Researcher: The target is a DUF2262 domain-containing protein from Bacillota: MNLRYVKGSYIDEIPVEGRPVLFVLEGLEEGRCKEAKTYSEAVWEWILSHRLRVMAHAPLLAKFKNERWRNDGEPEITADQIRAYLERINSVYVTYNGDFDVFFATNEIFGDYAIVITMSRDYQFKGLRLL

The starting antibody Fv, with heavy chain (HC) and light chain (LC) each numbered sequentially, is: VH: DVQLQESGPSLVKPSQTLSLTCSVTGDSVTNDFWSWIRKFPGNRLEYMGYVALDGSTAYNPSLKSRISITRDTSKNQYYLDLNSVTTEDTATYYCANDHLDYWGQGTLVTVSA VL: DIVLTQSPATLSVTPGNSVSLSCRASQSIFNFLHWYQQKSHESPRLLIKFANQLESGIPSRFSGSGSGTDFTLSINSVETEDFGMYFCQQSRTELYTFGGGTKLEIK

In silico complex, binder last:
Amino acid sequence: MNLRYVKGSYIDEIPVEGRPVLFVLEGLEEGRCKEAKTYSEAVWEWILSHRLRVMAHAPLLAKFKNERWRNDGEPEITADQIRAYLERINSVYVTYNGDFDVFFATNEIFGDYAIVITMSRDYQFKGLRLL
Amino acid sequence: DVQLQESGPSLVKPSQTLSLTCSVTGDSVTNDFWSWIRKFPGNRLEYMGYVALDGSTAYNPSLKSRISITRDTSKNQYYLDLNSVTTEDTATYYCANDHLDYWGQGTLVTVSA
Amino acid sequence: DIVLTQSPATLSVTPGNSVSLSCRASQSIFNFLHWYQQKSHESPRLLIKFANQLESGIPSRFSGSGSGTDFTLSINSVETEDFGMYFCQQSRTELYTFGGGTKLEIK
Repeated sequence: MNLRYVKGSYIDEIPVEGRPVLFVLEGLEEGRCKEAKTYSEAVWEWILSHRLRVMAHAPLLAKFKNERWRNDGEPEITADQIRAYLERINSVYVTYNGDFDVFFATNEIFGDYAIVITMSRDYQFKGLRLL
Repeated sequence: DVQLQESGPSLVKPSQTLSLTCSVTGDSVTNDFWSWIRKFPGNRLEYMGYVALDGSTAYNPSLKSRISITRDTSKNQYYLDLNSVTTEDTATYYCANDHLDYWGQGTLVTVSA
Repeated sequence: DIVLTQSPATLSVTPGNSVSLSCRASQSIFNFLHWYQQKSHESPRLLIKFANQLESGIPSRFSGSGSGTDFTLSINSVETEDFGMYFCQQSRTELYTFGGGTKLEIK
């Protein structure tokens, strides 16, 4: 990672399969680049090595889409179809010693909203939302 | 306040299938990843695998196609099946949650003719 | 395949003295290292998570340190209830691995 401090945050764009993933670390002051790098690399490696622990919520999202976000005449979505969206990380927002959010682009199945999965600093699932 | 309890036979013959049940109380089996771990004679621990919230699984490659972990959400239980056992599968078997902060009491399974 | 090597295999100590147990990883595991105690006829008990975070309900005489590949569990002023097996475990990978253990016994 090559994090740069920009207006209160450490930021990098990480290439994943030819697409940039925005990575943002907040809550750590300027001049702490080594700590920022070490912390951010641990979080990023965890996400890459535990994709199933991030993606296991596809059935909940499919249920939510089908019950509350489905337009008239729109076919039902399966958990497997949702799982495909959860394979493509758009951005990661991390609070130093706090929660982190993983954002996924949805190709408009939830309008202009992104899927956001929140994990605790202990790498436990805290919830999901649409932003 | 999560409790786990292993149950099943204590003696299994070689070539048979070892089958264990973990009963979960204080949480739903649909709310976490659920693990099986075993401890061999000589105090070596081996992580065997897990079943996820959505029923998907991951297994230790050393167990290859011999292992199956399943669940029954209506009974709030999950299961271990280990096929074609040998005496080398003699161990104490534990169920646990994902982060391994809650463990069952363990059940000794002896594989012997 | 991440191998965790614990040393020593056995550690004899007089109650009241302090000890350190070593765990080494075959490759970097960042801070994804956890320590367990297992007494005879009991299940493993989580002591330290993420290298240095004391689990709730664990006495403060236990502490952990290290990152990357070299980790240490320290017990300040060992008590008689502390004798038993100690294991490290890594969670960097999807499937966890354990160290071979250190037996802490009375001298």

Modeller: All structures and outcomes here are computed by a model, not measured in an assay.

Researcher: The first step is LC F30L + T93I. What happens?

Modeller: Predicted affinity decreases sharply. In the parent sequence, LC F30 lies against target E41, A42 and E45, and the LC T93 backbone hydrogen-bonds to target H50. Leucine may cover that helix less well than a ring, but the variant has no reliable pose, so either substitution could be responsible.

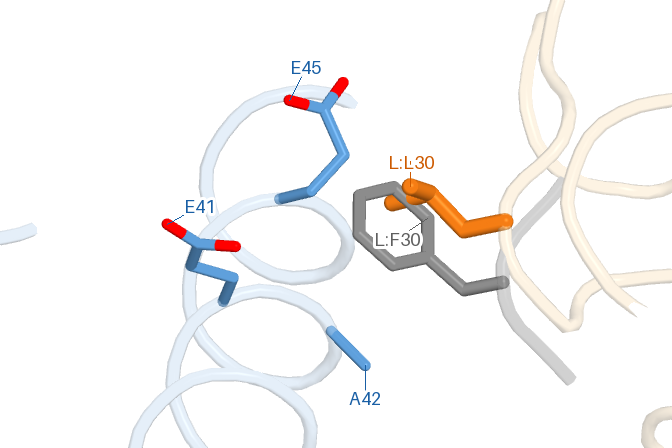
LC F30L beside target E41, A42 and E45, with old side chains gray, new ones orange and target residues blue. These views use one predicted model apiece and draw its polar contacts as dashes; the text counts only contacts that most of the models share.

Researcher: What about HC D98V + H99Y?

Modeller: The pair is predicted to be helpful and enters the parent sequence. In CDR-H3, valine still touches target R53 but loses aspartate's salt bridge. Tyrosine keeps the contact with target Q124 without histidine's hydrogen bond to the target Y123 backbone. Backbone bonds from LC T93 and E94 also disappear, so the contacts do not explain the gain.

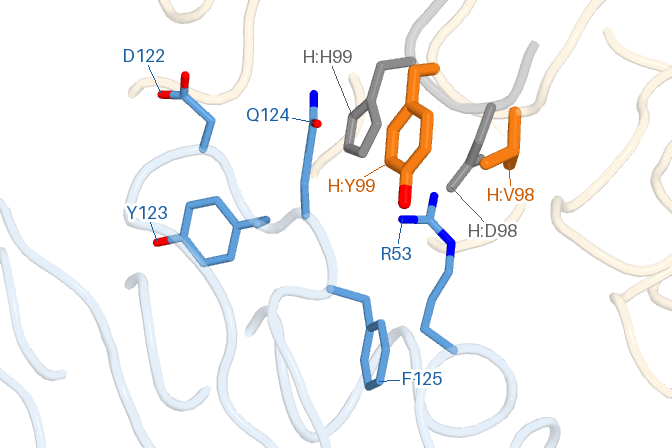
HC D98V + H99Y near target R53, Y123 and Q124.

Researcher: And HC Y99L + LC S91T?

Modeller: This is predicted to be very harmful. HC Y99 rests on target Q124, and the LC S91 backbone bonds to target H50. Threonine's extra methyl might crowd CDR-L3, but with no dependable pose the cause stays open.

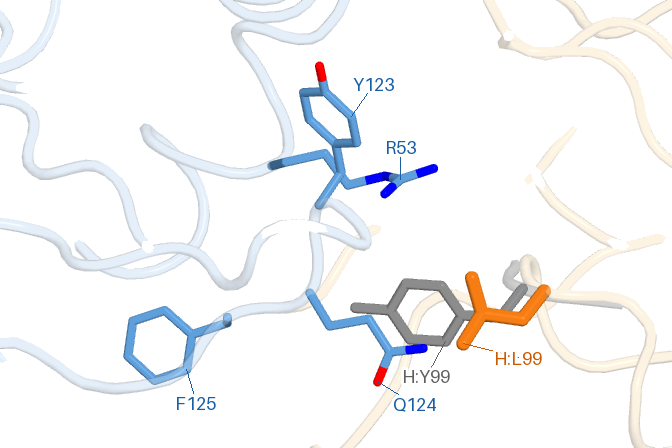
HC Y99L laid onto the parent's pose, near target Y123 and Q124.

Researcher: How does LC T93W + Y96F fare?

Modeller: Predicted affinity decreases greatly. LC T93 only grazes target H50, while LC Y96 hydrogen-bonds to target R53. Phenylalanine lacks the hydroxyl for that bond, and tryptophan adds considerable bulk. Either might explain why the model cannot place this variant with confidence.

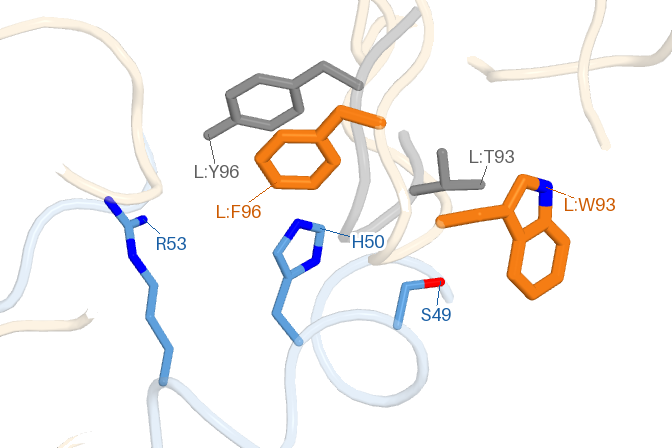
LC T93W + Y96F near target S49, H50 and R53.

Researcher: Next is HC Y50W + D54L.

Modeller: That is predicted to be harmful, so the parent sequence stands. The tryptophan extends HC 50's reach from target L52 to R53 and A56. The leucine touches target P59 and L60, but gives up aspartate's contact with target A56 and its salt bridge to target R83. New hydrogen bonds form elsewhere, yet the added contacts apparently cannot offset the losses.

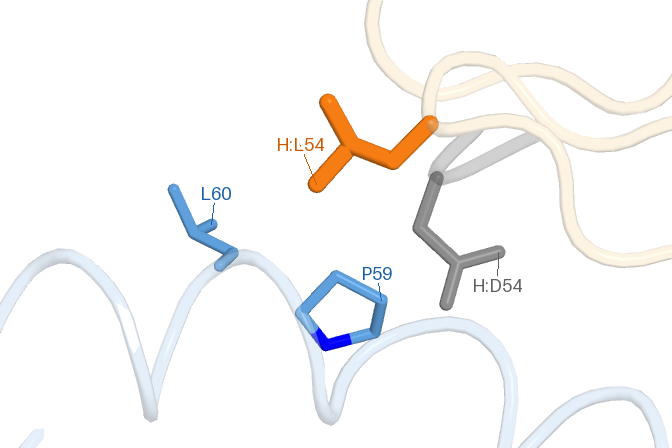
HC D54L beside target P59 and L60, with the old binder laid onto the new pose.

Researcher: What does HC S56R + LC Q53D do?

Modeller: Predicted affinity increases, and both are carried forward. HC S56 hardly reaches target L52, whereas arginine lies against target L52 and R83 and forms a salt bridge with target D80. LC Q53 only brushes target D122, whereas aspartate pairs with target R121. Each also sits near a like charge, target R83 and D122 respectively. The new contacts seem to outweigh that repulsion, though neither substitution is tested alone.

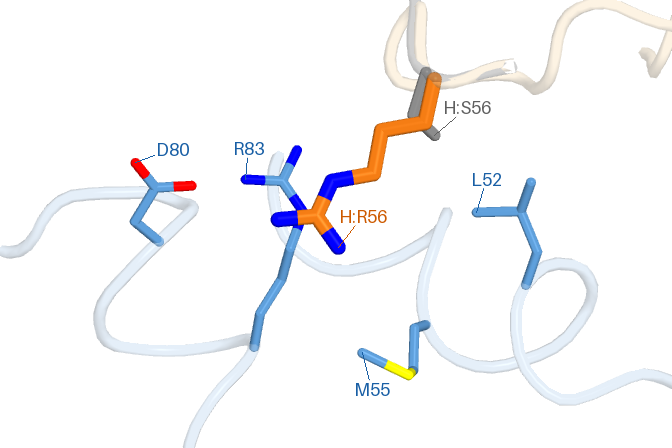
HC S56R among target L52, M55, D80 and R83.

Researcher: Then HC D54W + LC F50Y?

Modeller: A large decrease in affinity is predicted, and no trustworthy pose emerges. HC D54 touches target A56 and P59 and pairs with target R83, a salt bridge tryptophan cannot make. LC F50 lies on target D122 and Y123, where an added hydroxyl may fit poorly.

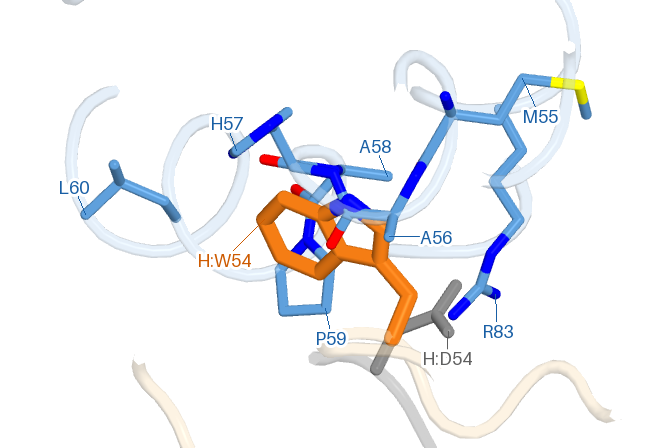
HC D54W laid onto the parent's pose, near target A56, P59 and R83.

Researcher: What about HC Y50L + V98D with LC E55V?

Modeller: Together they are predicted to be helpful, and all three join the parent sequence. Aspartate at HC 98 restores the salt bridge with target R53. Leucine at HC 50 largely withdraws from target L52, which HC F33 touches again, and HC Y99 gains a hydrogen bond to the target Y123 backbone. LC 55 has no stable target contact before or after. The charge pair is a plausible contributor, but the credit cannot be divided.

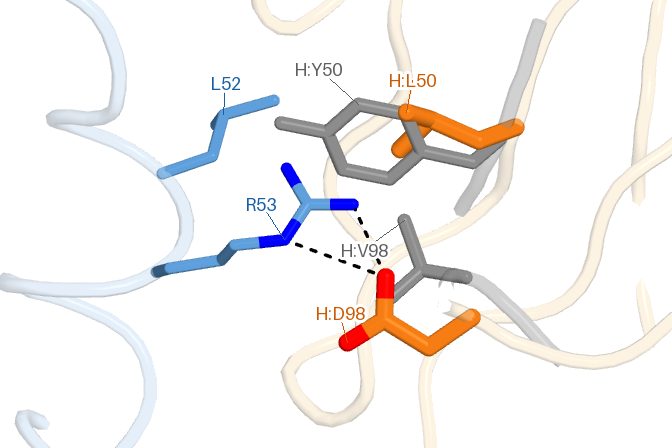
HC Y50L + V98D beside target L52 and R53.

Researcher: And LC F32Y + F50I?

Modeller: Predicted affinity decreases steeply. Tyrosine at LC 32 keeps the contacts with target A42, W46 and Y123, though its hydroxyl may be unwelcome among those largely nonpolar groups. Isoleucine at LC 50 touches target R121 and D122 but loses target Y123, so lost aromatic packing is another possible cause.

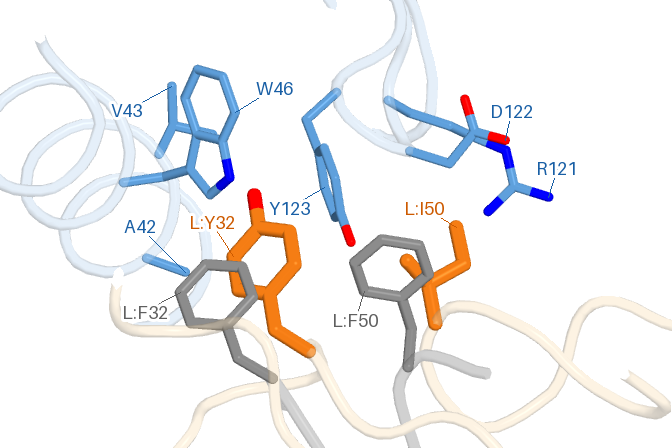
LC F32Y + F50I near target A42, W46, R121, D122 and Y123.

Researcher: How about HC R56S with LC S91A + E94Q?

Modeller: The combination is predicted to be strongly harmful. In the parent sequence, LC E94 now touches target H50 and L52, bonds to the target L52 backbone and forms a salt bridge with target R53. Neutral glutamine keeps only the packing against target L52. Serine at HC 56 gives up arginine's packing on target L52 and R83, while alanine at LC 91 preserves the backbone bond to target H50. That points toward LC 94 or HC 56.

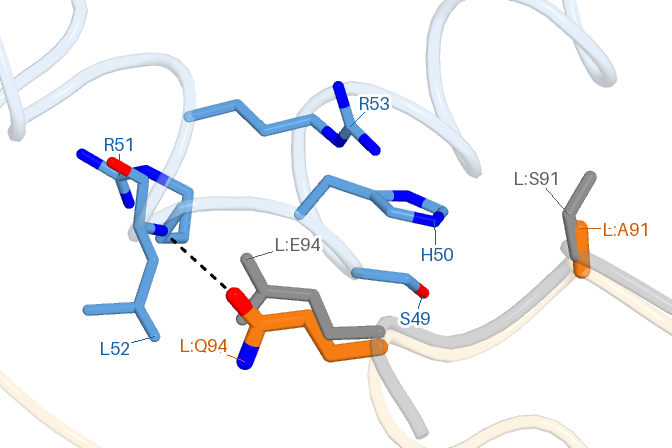
LC S91A + E94Q beside target H50, L52 and R53.

Researcher: What follows from HC Y99E + LC D53Q?

Modeller: This is predicted to be harmless but no better, so the parent sequence stays. Glutamate keeps the contact with target Q124 while losing tyrosine's packing and hydrogen bond at target Y123. Glutamine drops the salt bridge to target R121, but also removes a negative charge beside target D122, and those effects may cancel.

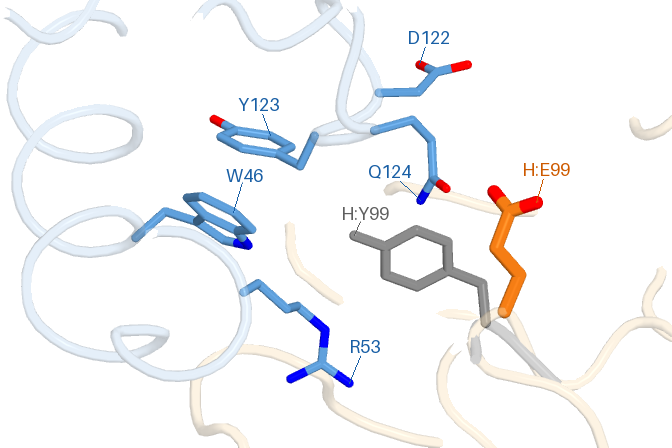
HC Y99E near target D122, Y123 and Q124.

Researcher: And HC L53P + Y99F?

Modeller: Predicted affinity is essentially unchanged, and neither is kept. Proline covers target A56 and H57 as leucine does. Phenylalanine loses the bond to the target Y123 backbone and only skims target D122 and Q124, again suggesting that this bond is dispensable.

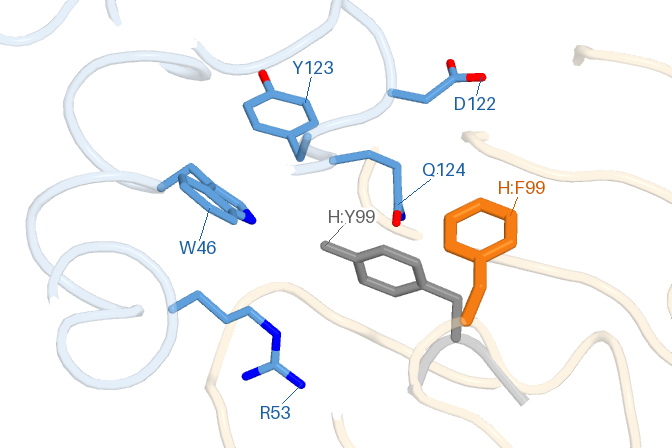
HC Y99F near target D122, Y123 and Q124.

Researcher: What about HC R56W with LC R92K + E94Q?

Modeller: Predicted affinity decreases markedly. Tryptophan retains HC 56's packing on target L52 and R83. Lysine at LC 92, though still positive, loses arginine's salt bridge to target E45 and the backbone bond to target S49. Glutamine at LC 94 again loses the pairing with target R53. Both steps containing LC E94Q fare badly, which implicates it without isolating it.

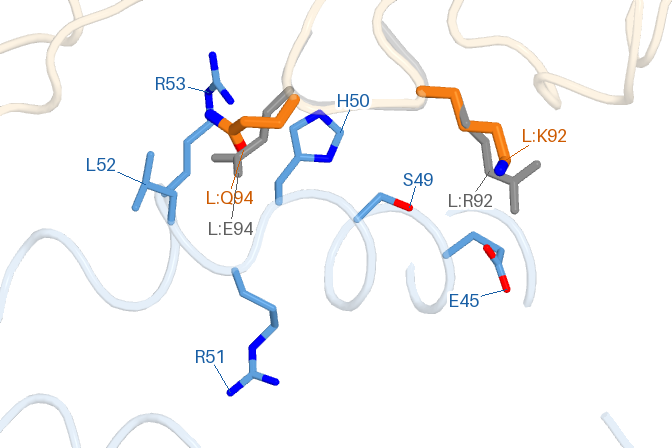
LC R92K + E94Q near target E45, S49, L52 and R53.

Researcher: And HC D98Y with LC F32M + E94M?

Modeller: That is predicted to be severely harmful, and the pose is too uncertain to read. It removes both acids that pair with target R53, plus the LC 32 ring lying against target A42, W46 and Y123. An earlier parent sequence manages with valine at HC 98, so losing that acid alone is an unlikely explanation.

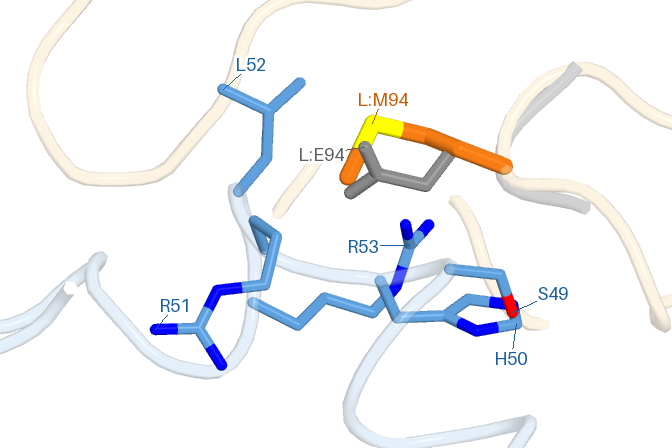
LC E94M laid onto the parent's pose, near target H50, L52 and R53.

Researcher: Which design comes out best?

Modeller: The one carrying HC Y50L + S56R + H99Y and LC Q53D + E55V. It has a confidently modelled interface and far higher predicted affinity than the start: VH: DVQLQESGPSLVKPSQTLSLTCSVTGDSVTNDFWSWIRKFPGNRLEYMGLVALDGRTAYNPSLKSRISITRDTSKNQYYLDLNSVTTEDTATYYCANDYLDYWGQGTLVTVSA VL: DIVLTQSPATLSVTPGNSVSLSCRASQSIFNFLHWYQQKSHESPRLLIKFANDLVSGIPSRFSGSGSGTDFTLSINSVETEDFGMYFCQQSRTELYTFGGGTKLEIK

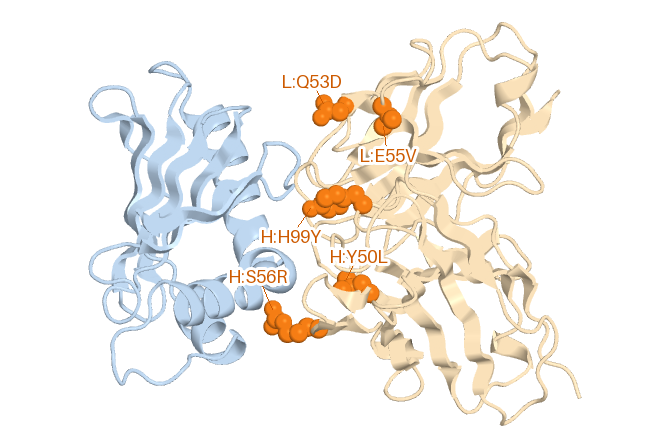
The final complex, with the target pale blue, the binder pale orange and side chains that differ from the start as orange spheres.

Researcher: What does this target want from a binder?

Modeller: The predictions favor matched charges around aromatic packing, though every step combines substitutions, so single-position preferences are inferences. Target R53 is best met by acids at LC 94 and HC 98 and the hydroxyl of LC Y96. Target R83 pairs with HC D54, and target E45 with LC R92.

Phenylalanines at LC 30, 32 and 50 cover the target helix around A42 and W46 and the loop at Y123. HC F33 and the long side chain of HC R56 cover target L52. HC 53 accepts leucine or proline, HC 99 accepts tyrosine, phenylalanine or glutamate, and LC 53 accepts aspartate or glutamine.

The predictions argue against removing the charge at LC 94 or HC 54, replacing the LC phenylalanines, or adding bulk at LC 91 and 93. Even conservative swaps, such as arginine to lysine or phenylalanine to tyrosine, appear in steps with large predicted losses.